# Reading a minibinder interface on tetratricopeptide repeat protein 9A

A histidine sits amid arginines, lysines and exposed leucines on a helical face of tetratricopeptide repeat protein 9A from Poecilia. That face is the site for an 83-residue minibinder.

Target sequence: MYKITHILFGMGGRGSPGTGSQPSHNEPADVVRRALDFKSQGTQCYKDKKYREAIGKYHRALLEIKGLCRVLGDPDPGPKSTSTLLPTISKSSTLTDEQKGAMENAELECYNSLAACLLQMELVNYERVKEYCLKVLLKEGKNFKALYRSGVAYYHLGDYQKALYYLKESHKQEPSDTNAIRYIQLTEMKIRRNAQKEKKEAS

Starting binder: DELYEIRPELKDVLVKKLGIDEDIFDIIFDLAIYLNEEFKPIAQGLKAFIEENYKDNPEVQEIFLNMMKMSEEQRIEYLKKLV

Predicted starting complex, target first:
């Protein structure tokens, strides 16, 4: 006797809800789905220690997100600065509040994950780590992981004053994270050593 | 890398003169830096993206079409000539 499977219909009967439109992978909902899928693929690549592939997947997710902002944004408004934010999506009613939130979270998660990926490379481009973290901090100024990684990047770039600032801010936001404390100590030691070296050379 | 050294001038050309959005330039440049050997699969996705989002900008489309026909070394040299 058939149970659920007797109703072969149900699955097929609703098969084409969004039909008849033009080539349809560019609907906003399809863009959201692809962005989230690429982010998930990036996370899986990171877990597998395939950091270059993860970087690629996270950038594909960001590209979907930024393309959607462009499509849904204000047409030719007056004072257009470089498109520095994702508020254009918030003006569109084609996305639910849940989808808008998911896209905003996905963007920040991609930049955080990209910074983490770069820190796993054999040769670390600390300038790029800094830049990804600053993109996160532009929207979430108190994100302790982005503050921490900014501080680490500045430390390795030799800007110990900025390193100390970001590391202390990270520890302030998340006092239970001892990683910032270790880098604060390293940074303070570098500052002291440089001050002593400059005194000896100046005299 | 060599591309990173020309990034400011390349950004001036592609963003300020040719109208690529700054965020999109940043993403595409980073892809070109980290995925040179894997650029071809990403280039196909970028082609569709550029055709949809920059359909009224033939200079931008031409640049991407040219890059998709090039090897990694040819793309680097091509981008240097744009500066």
């Amino acid at each position: 006797m058939y149970k659920i499977t007797h109703i072969l219909f149900g699955m097929g009967g609703r098969g084409s809800p969004g039909t008849g439109s033009q080539p349809s992978h560019n609907e906003p909902a399809d863009v959201v789905r692809r962005a989230l899928d690429f982010k998930s693929q990036g996370t899986q690549c990171y877990k597998d220690k395939k950091y270059r592939e993860a970087i690629g997947k996270y950038h594909r997710a960001l590209l979907e997100i930024k393309g959607l902002c462009r499509v849904l944004g204000d047409p030719d408004p007056g004072p257009k600065s470089t498109s520095t934010l994702l508020p254009t999506i918030s003006k569109s009613s084609t996305l639910t509040d849940e989808q808008k939130g998911a896209m905003e979270n996905a963007e920040l998660e991609c930049y955080n994950s990209l910074a983490a990926c770069l820190l796993q490379m054999e040769l670390v481009n600390y300038e790029r780590v800094k830049e990804y973290c600053l993109k996160v901090l532009l929207k979430e100024g108190k994100n302790f992981k982005a503050l921490y990684r900014s501080g680490v990047a500045y430390y390795h770039l030799g800007d110990y004053q900025k390193a100390l600032y970001y590391l202390k801010e990270s520890h302030k936001q998340e006092p239970s994270d001892t990683n910032a404390i270790r880098y604060i100590q390293l940074t303070e030691m570098k500052i002291r050593r440089n001050a002593q070296k400059e005194k000896k050379e100046a005299s | 890398d060599e591309l990173y050294e020309i990034r400011p001038e390349l950004k001036d050309v592609l963003v300020k003169k040719l109208g690529i959005d700054e965020d999109i330039f940043d993403i595409i440049f980073d892809l070109a830096i980290y995925l040179n050997e894997e650029f071809k699969p990403i280039a196909q996705g970028l082609k569709a993206f550029i055709e949809e989002n920059y359909k009224d900008n033939p200079e931008v489309q031409e640049i991407f079409l040219n890059m998709m026909k090039m090897s990694e070394e040819q793309r680097i040299e091509y981008l240097k000539k744009l500066v």

Every structure and outcome here is computed, so statements about binding are predictions with no measured affinity behind them. Each step makes one or two replacements in the running best, initially the starting binder, and is compared with it.

## 1. F49L

Binder F49, in helix 3, rests against target L63 and G67. With leucine there, the design is far inferior by the score, and no reliable pose emerges. Glycine leaves an open patch on a helix, which a broad ring probably covers better than leucine can.

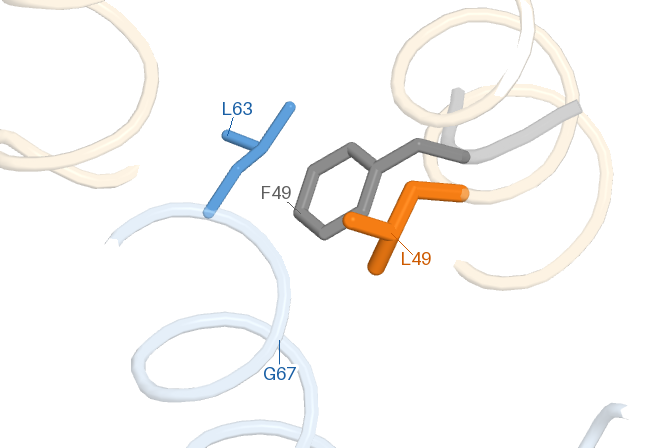
F49L overlaid on the earlier pose by target L63 and G67, with the old side chain gray, the new one orange and target residues blue. Each close-up shows one of several predicted models, with close polar atoms joined by dashes; a bond that most other predictions lack is treated as absent in the text.

## 2. D23E and L46D

Binder D23, in helix 2, forms a salt bridge with target K66, while L46 in helix 3 grazes target L63. The pair scores as far inferior, with no dependable placement. A charge beside that leucine could be costly, but the two effects cannot be separated.

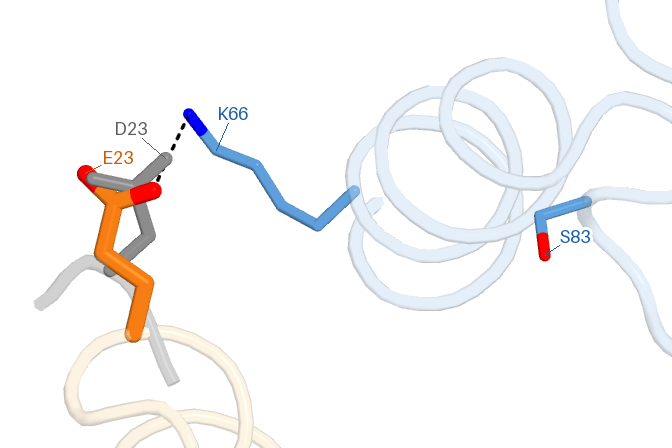
D23E with target K66 and S83.

## 3. P41D

Binder P41, in helix 3, has no steady contact with the target. By the score, aspartate is superior, and P41D joins the running best. The pose shifts, yet D41 makes no lasting contact either, so contacts do not explain the gain. An acid may simply suit this positively charged face.

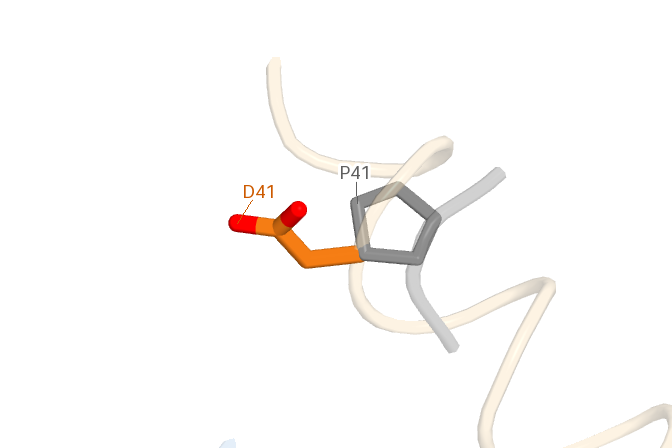
P41D, with no target residue close enough to draw.

## 4. D30P and K55M

Binder D30, in helix 2, lies against target H59, forms a salt bridge with R128 and hydrogen-bonds to Y132. The binder's loop residue K55 touches target T88. This variant is far inferior by the score. It docks differently, with P30 disengaged and M55 against target R52 and M121. Proline removes the acid and may distort the helix, though K55M could also contribute.

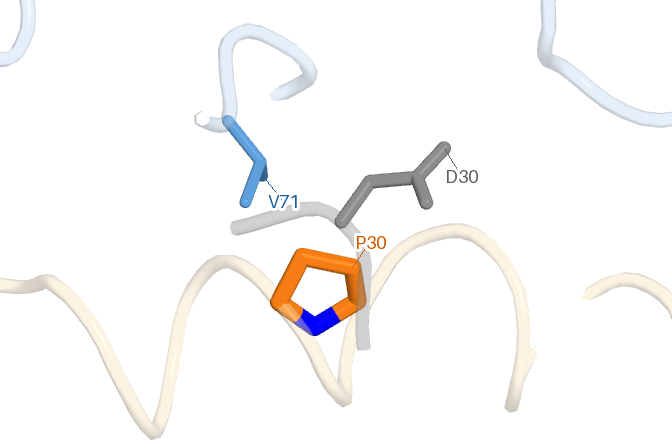
D30P with target V71, the old binder overlaid on the new pose.

## 5. Y34F

The binder's loop residue Y34 touches target L118 and hydrogen-bonds to N125 and, through its backbone, R52. Phenylalanine proves inferior by the score. In a shifted pose, F34 keeps the backbone bond and meets target R52, I55, L118 and M121. The added packing apparently fails to repay the lost N125 bond and the contacts that binder I27 and L35 give up.

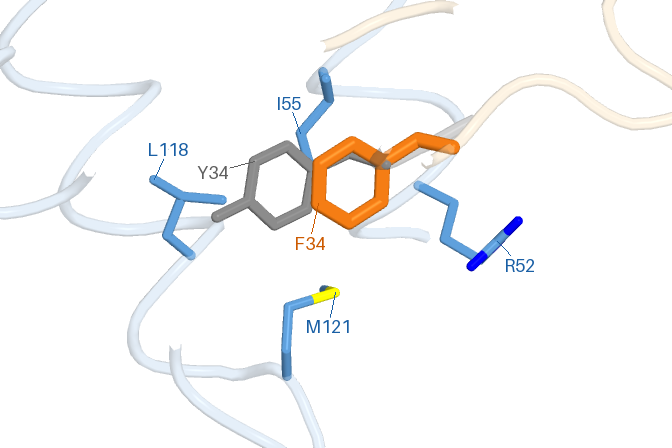
Y34F with target R52, I55, L118 and M121.

## 6. D30E and F49E

These replacements lengthen the binder's acid at target R128 and put a charge where F49 covers target L63 and G67. The score marks the result as far inferior, and its placement is uncertain. Burying a carboxylate on a nonpolar patch is a plausible cause, although neither change is isolated.

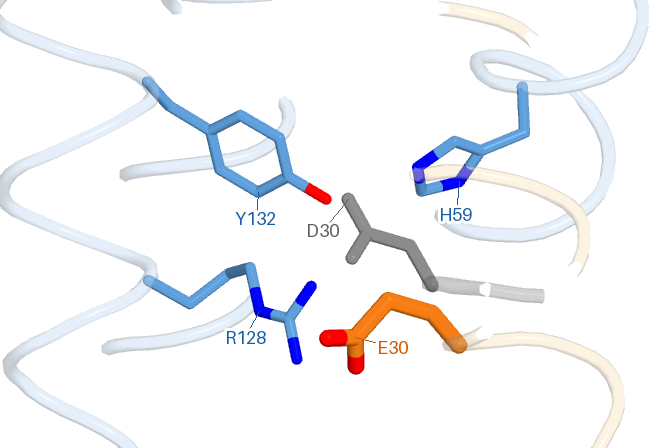
D30E overlaid on the earlier pose by target H59, R128 and Y132.

## 7. N53K

Binder N53, in helix 3, makes a backbone hydrogen bond to target R70. Lysine is far inferior by the score. K53 only brushes target T82, and the shifted binder loses the contacts of F49 with target L63, E52 with N26 and Y54 with R70. Repulsion from the arginine may be responsible.

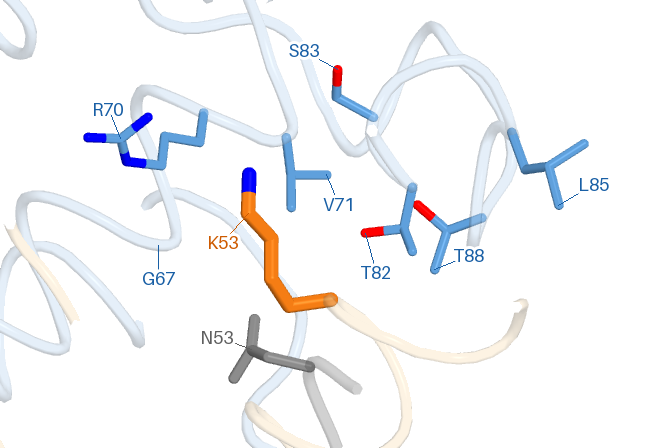
N53K with target residues including G67, R70 and V71.

## 8. I24Y and D30Y

Binder I24, in helix 2, leans on target K66, and D30 pairs with target R128. Two tyrosines give a design far inferior by the score, without a trustworthy pose. Crowding or the missing salt bridge could each account for this.

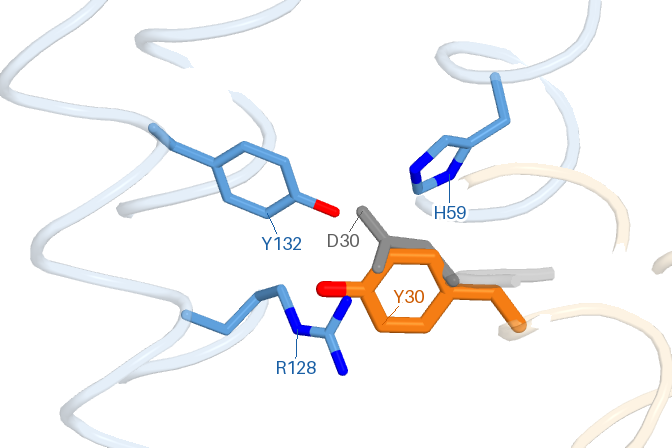
D30Y overlaid on the earlier pose by target H59, R128 and Y132.

## 9. L31I and N53S

Binder L31, in helix 2, touches target H59, while the N53 backbone bonds to target R70. Together the replacements are inferior by the score. S53 touches and hydrogen-bonds to R70, but I31 has no stable contact as the pose shifts. Isoleucine branches nearer the backbone and may reach H59 poorly, though serine could share the cost.

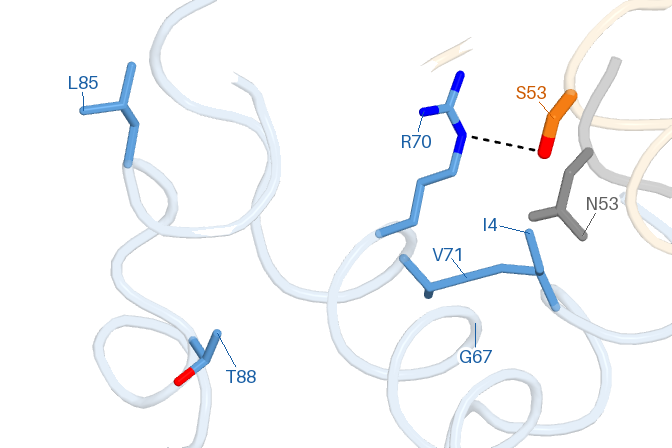
N53S with target residues including G67, R70 and V71.

## 10. I27Q and Y54H

Binder I27, in helix 2, nestles among target H59, L62 and L63, and the loop residue Y54 lies against target R70. By the score, this more polar pair is far inferior. No convincing pose is found, perhaps because glutamine is a poor partner for the leucines or histidine covers the arginine less well.

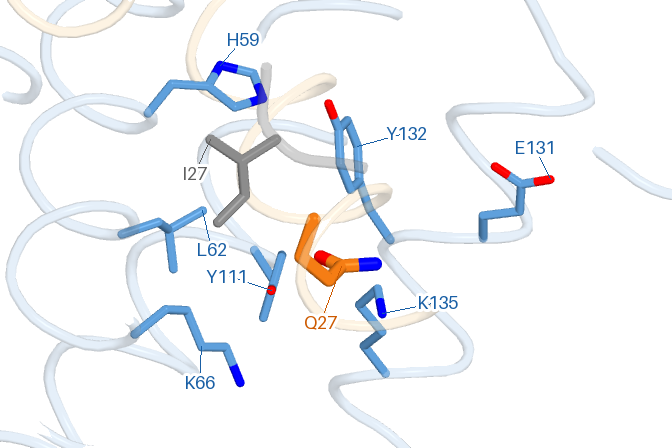
I27Q overlaid on the earlier pose by target residues including H59, L62 and K66.

## 11. D41N and F49N

Binder D41 has no steady target partner, whereas F49 covers target L63 and G67. The double replacement comes out far inferior by the score. Neither asparagine engages the target, and binder positions 52 to 54 lose their hold on target N26 and R70. Losing the ring would fit step 1, but the lost charge may matter too.

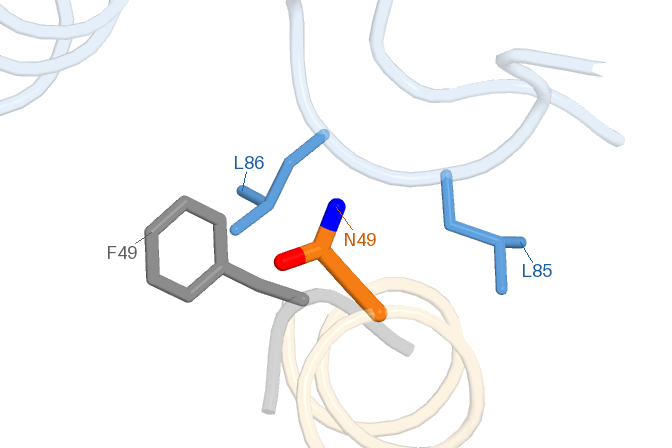
F49N with target L85 and L86, the old binder overlaid on the new pose.

## 12. D30E and Y34F

Binder D30 contacts target H59, R128 and Y132, while Y34 contacts target R52, L118 and N125. This combination is far superior by the score, and both replacements enter the running best.

E30 keeps H59 and the R128 salt bridge but drops the Y132 bond, and F34 settles on target R52, I55 and G56. In the shifted pose, binder F39 meets target E53, binder I42 meets target G56, and D41 forms a salt bridge with target K57.

Y34F alone was inferior, so its effect seems to depend on position 30. The longer acid may hold R128 while letting the binder slide into a closer fit. D30E is never tested alone, so its own share is unknown.

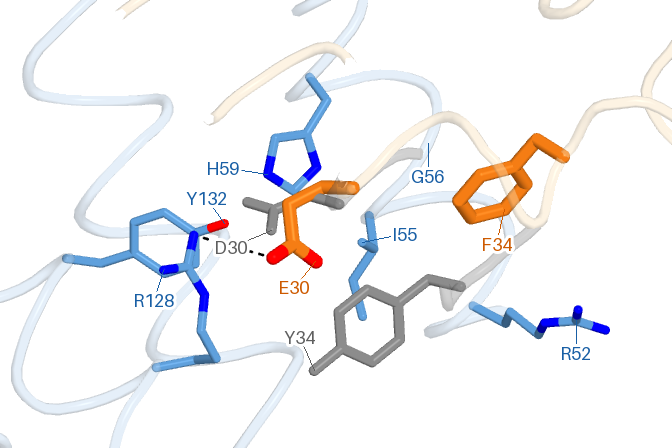
D30E and Y34F with target R52, I55, G56, H59, R128 and Y132.

## 13. F49L

In the new running best, binder F49 still spans target L63 and G67. Leucine is far inferior by the score. It retains L63 but not G67, and the pose shifts, breaking the salt bridge between binder D21 and target R70. The ring's breadth probably helps seat this end of the interface.

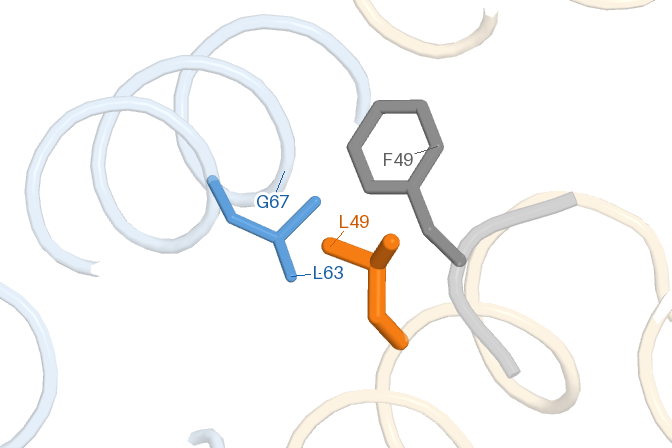
F49L with target L63 and G67.

## 14. L35S

The binder's loop residue L35 now has no persistent target contact. The score rates serine far inferior. S35 skims target R52, while the shifted binder loses contacts from I27 to target K66, F34 to G56 and I42 to R60. Leucine may support the loop from within the binder.

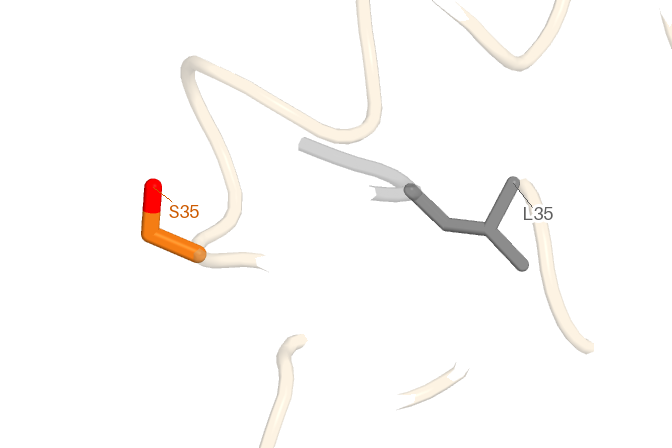
L35S, with no target residue close enough to draw.

## 15. E59K

Binder E59, in helix 4, makes no regular contact with the target. Reversing its charge yields a design far inferior by the score. K59 also stays clear, though the pose shifts and binder F34 leaves target G56. Contacts explain little here, but added positive charge may be unwelcome near a basic surface.

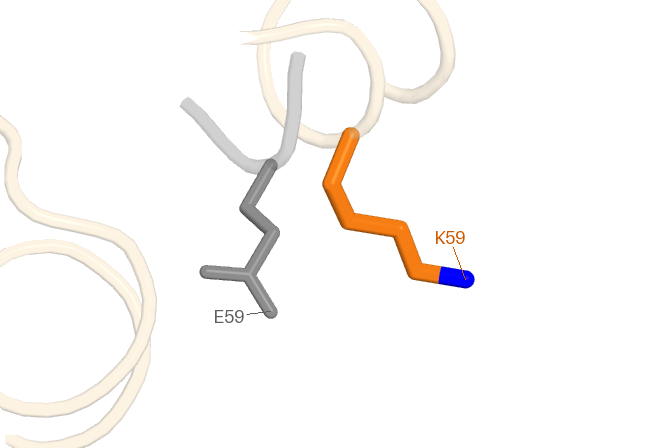
E59K, with no target residue close enough to draw.

## 16. F49L and V83I

Binder F49 sits on target L63 and G67, and the terminal V83 has no steady target contact. The pair is far inferior by the score and cannot be placed with confidence. F49L alone was already costly, so V83I evidently offers no rescue.

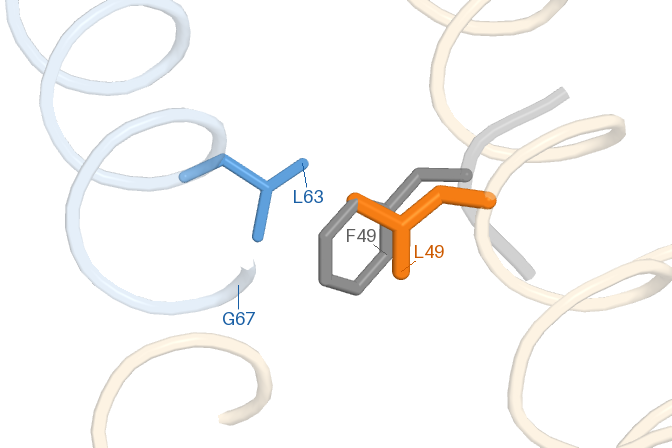
F49L overlaid on the earlier pose by target L63 and G67.

## 17. N53L

Binder N53 now only grazes target R70 and V71. By the score, leucine is inferior. L53 lies against target G67 and R70 and makes a backbone bond to R70, but the pose shifts and binder Y4 leaves target R128. A local gain may be paid for across the interface.

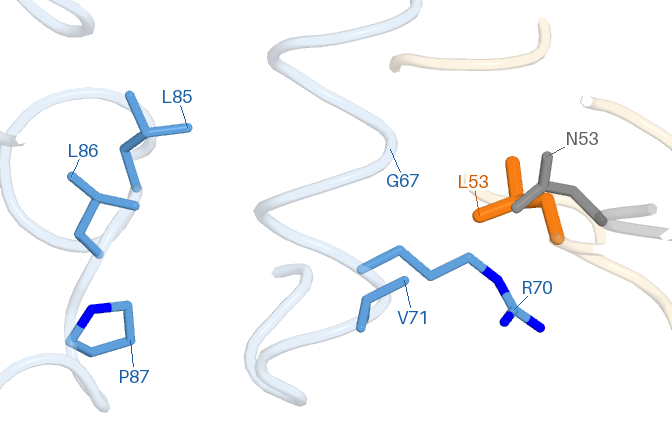
N53L with target residues including G67, R70 and V71.

## 18. F29Y and F49L

Binder F29, in helix 2, has no lasting target contact, while F49 covers target L63 and G67. The variant scores as far inferior and lacks a credible pose. F49L is probably enough to explain this, leaving the effect of F29Y unknown.

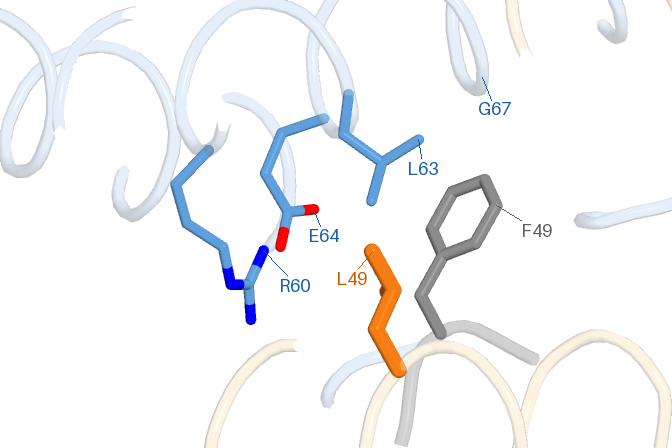
F49L with target R60, L63, E64 and G67.

## What the target wants

The overall best comes from step 12 and carries D30E, Y34F and P41D. It is far superior to the start by the score, and its interface is confidently predicted.

Final binder: DELYEIRPELKDVLVKKLGIDEDIFDIIFELAIFLNEEFKDIAQGLKAFIEENYKDNPEVQEIFLNMMKMSEEQRIEYLKKLV

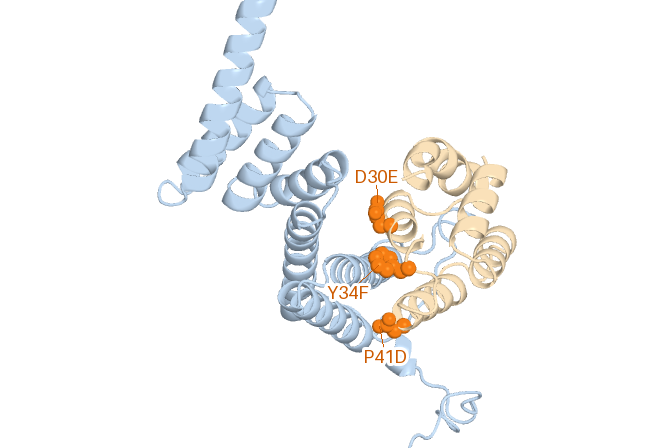
The final complex, with the target pale blue, the binder pale orange and the changed side chains as orange spheres.

The predictions favor a nonpolar core in which binder I27 and L31 flank target H59, F49 covers target L63 and G67, and F34 and I42 close around target G56. The case for phenylalanine is clearest at position 49, where every variant lacking it falls far behind.

Around that core they favor acids facing the target's basic residues: D21 at R70, E30 at R128 and D41 at K57. F34 is favored only alongside E30, and asparagine outperforms the alternatives tried at binder position 53.

They argue against shrinking F49 or making it polar, against lysine at binder positions 53 and 59, and against serine at 35. Even residues with no steady target contact can change the predicted fit.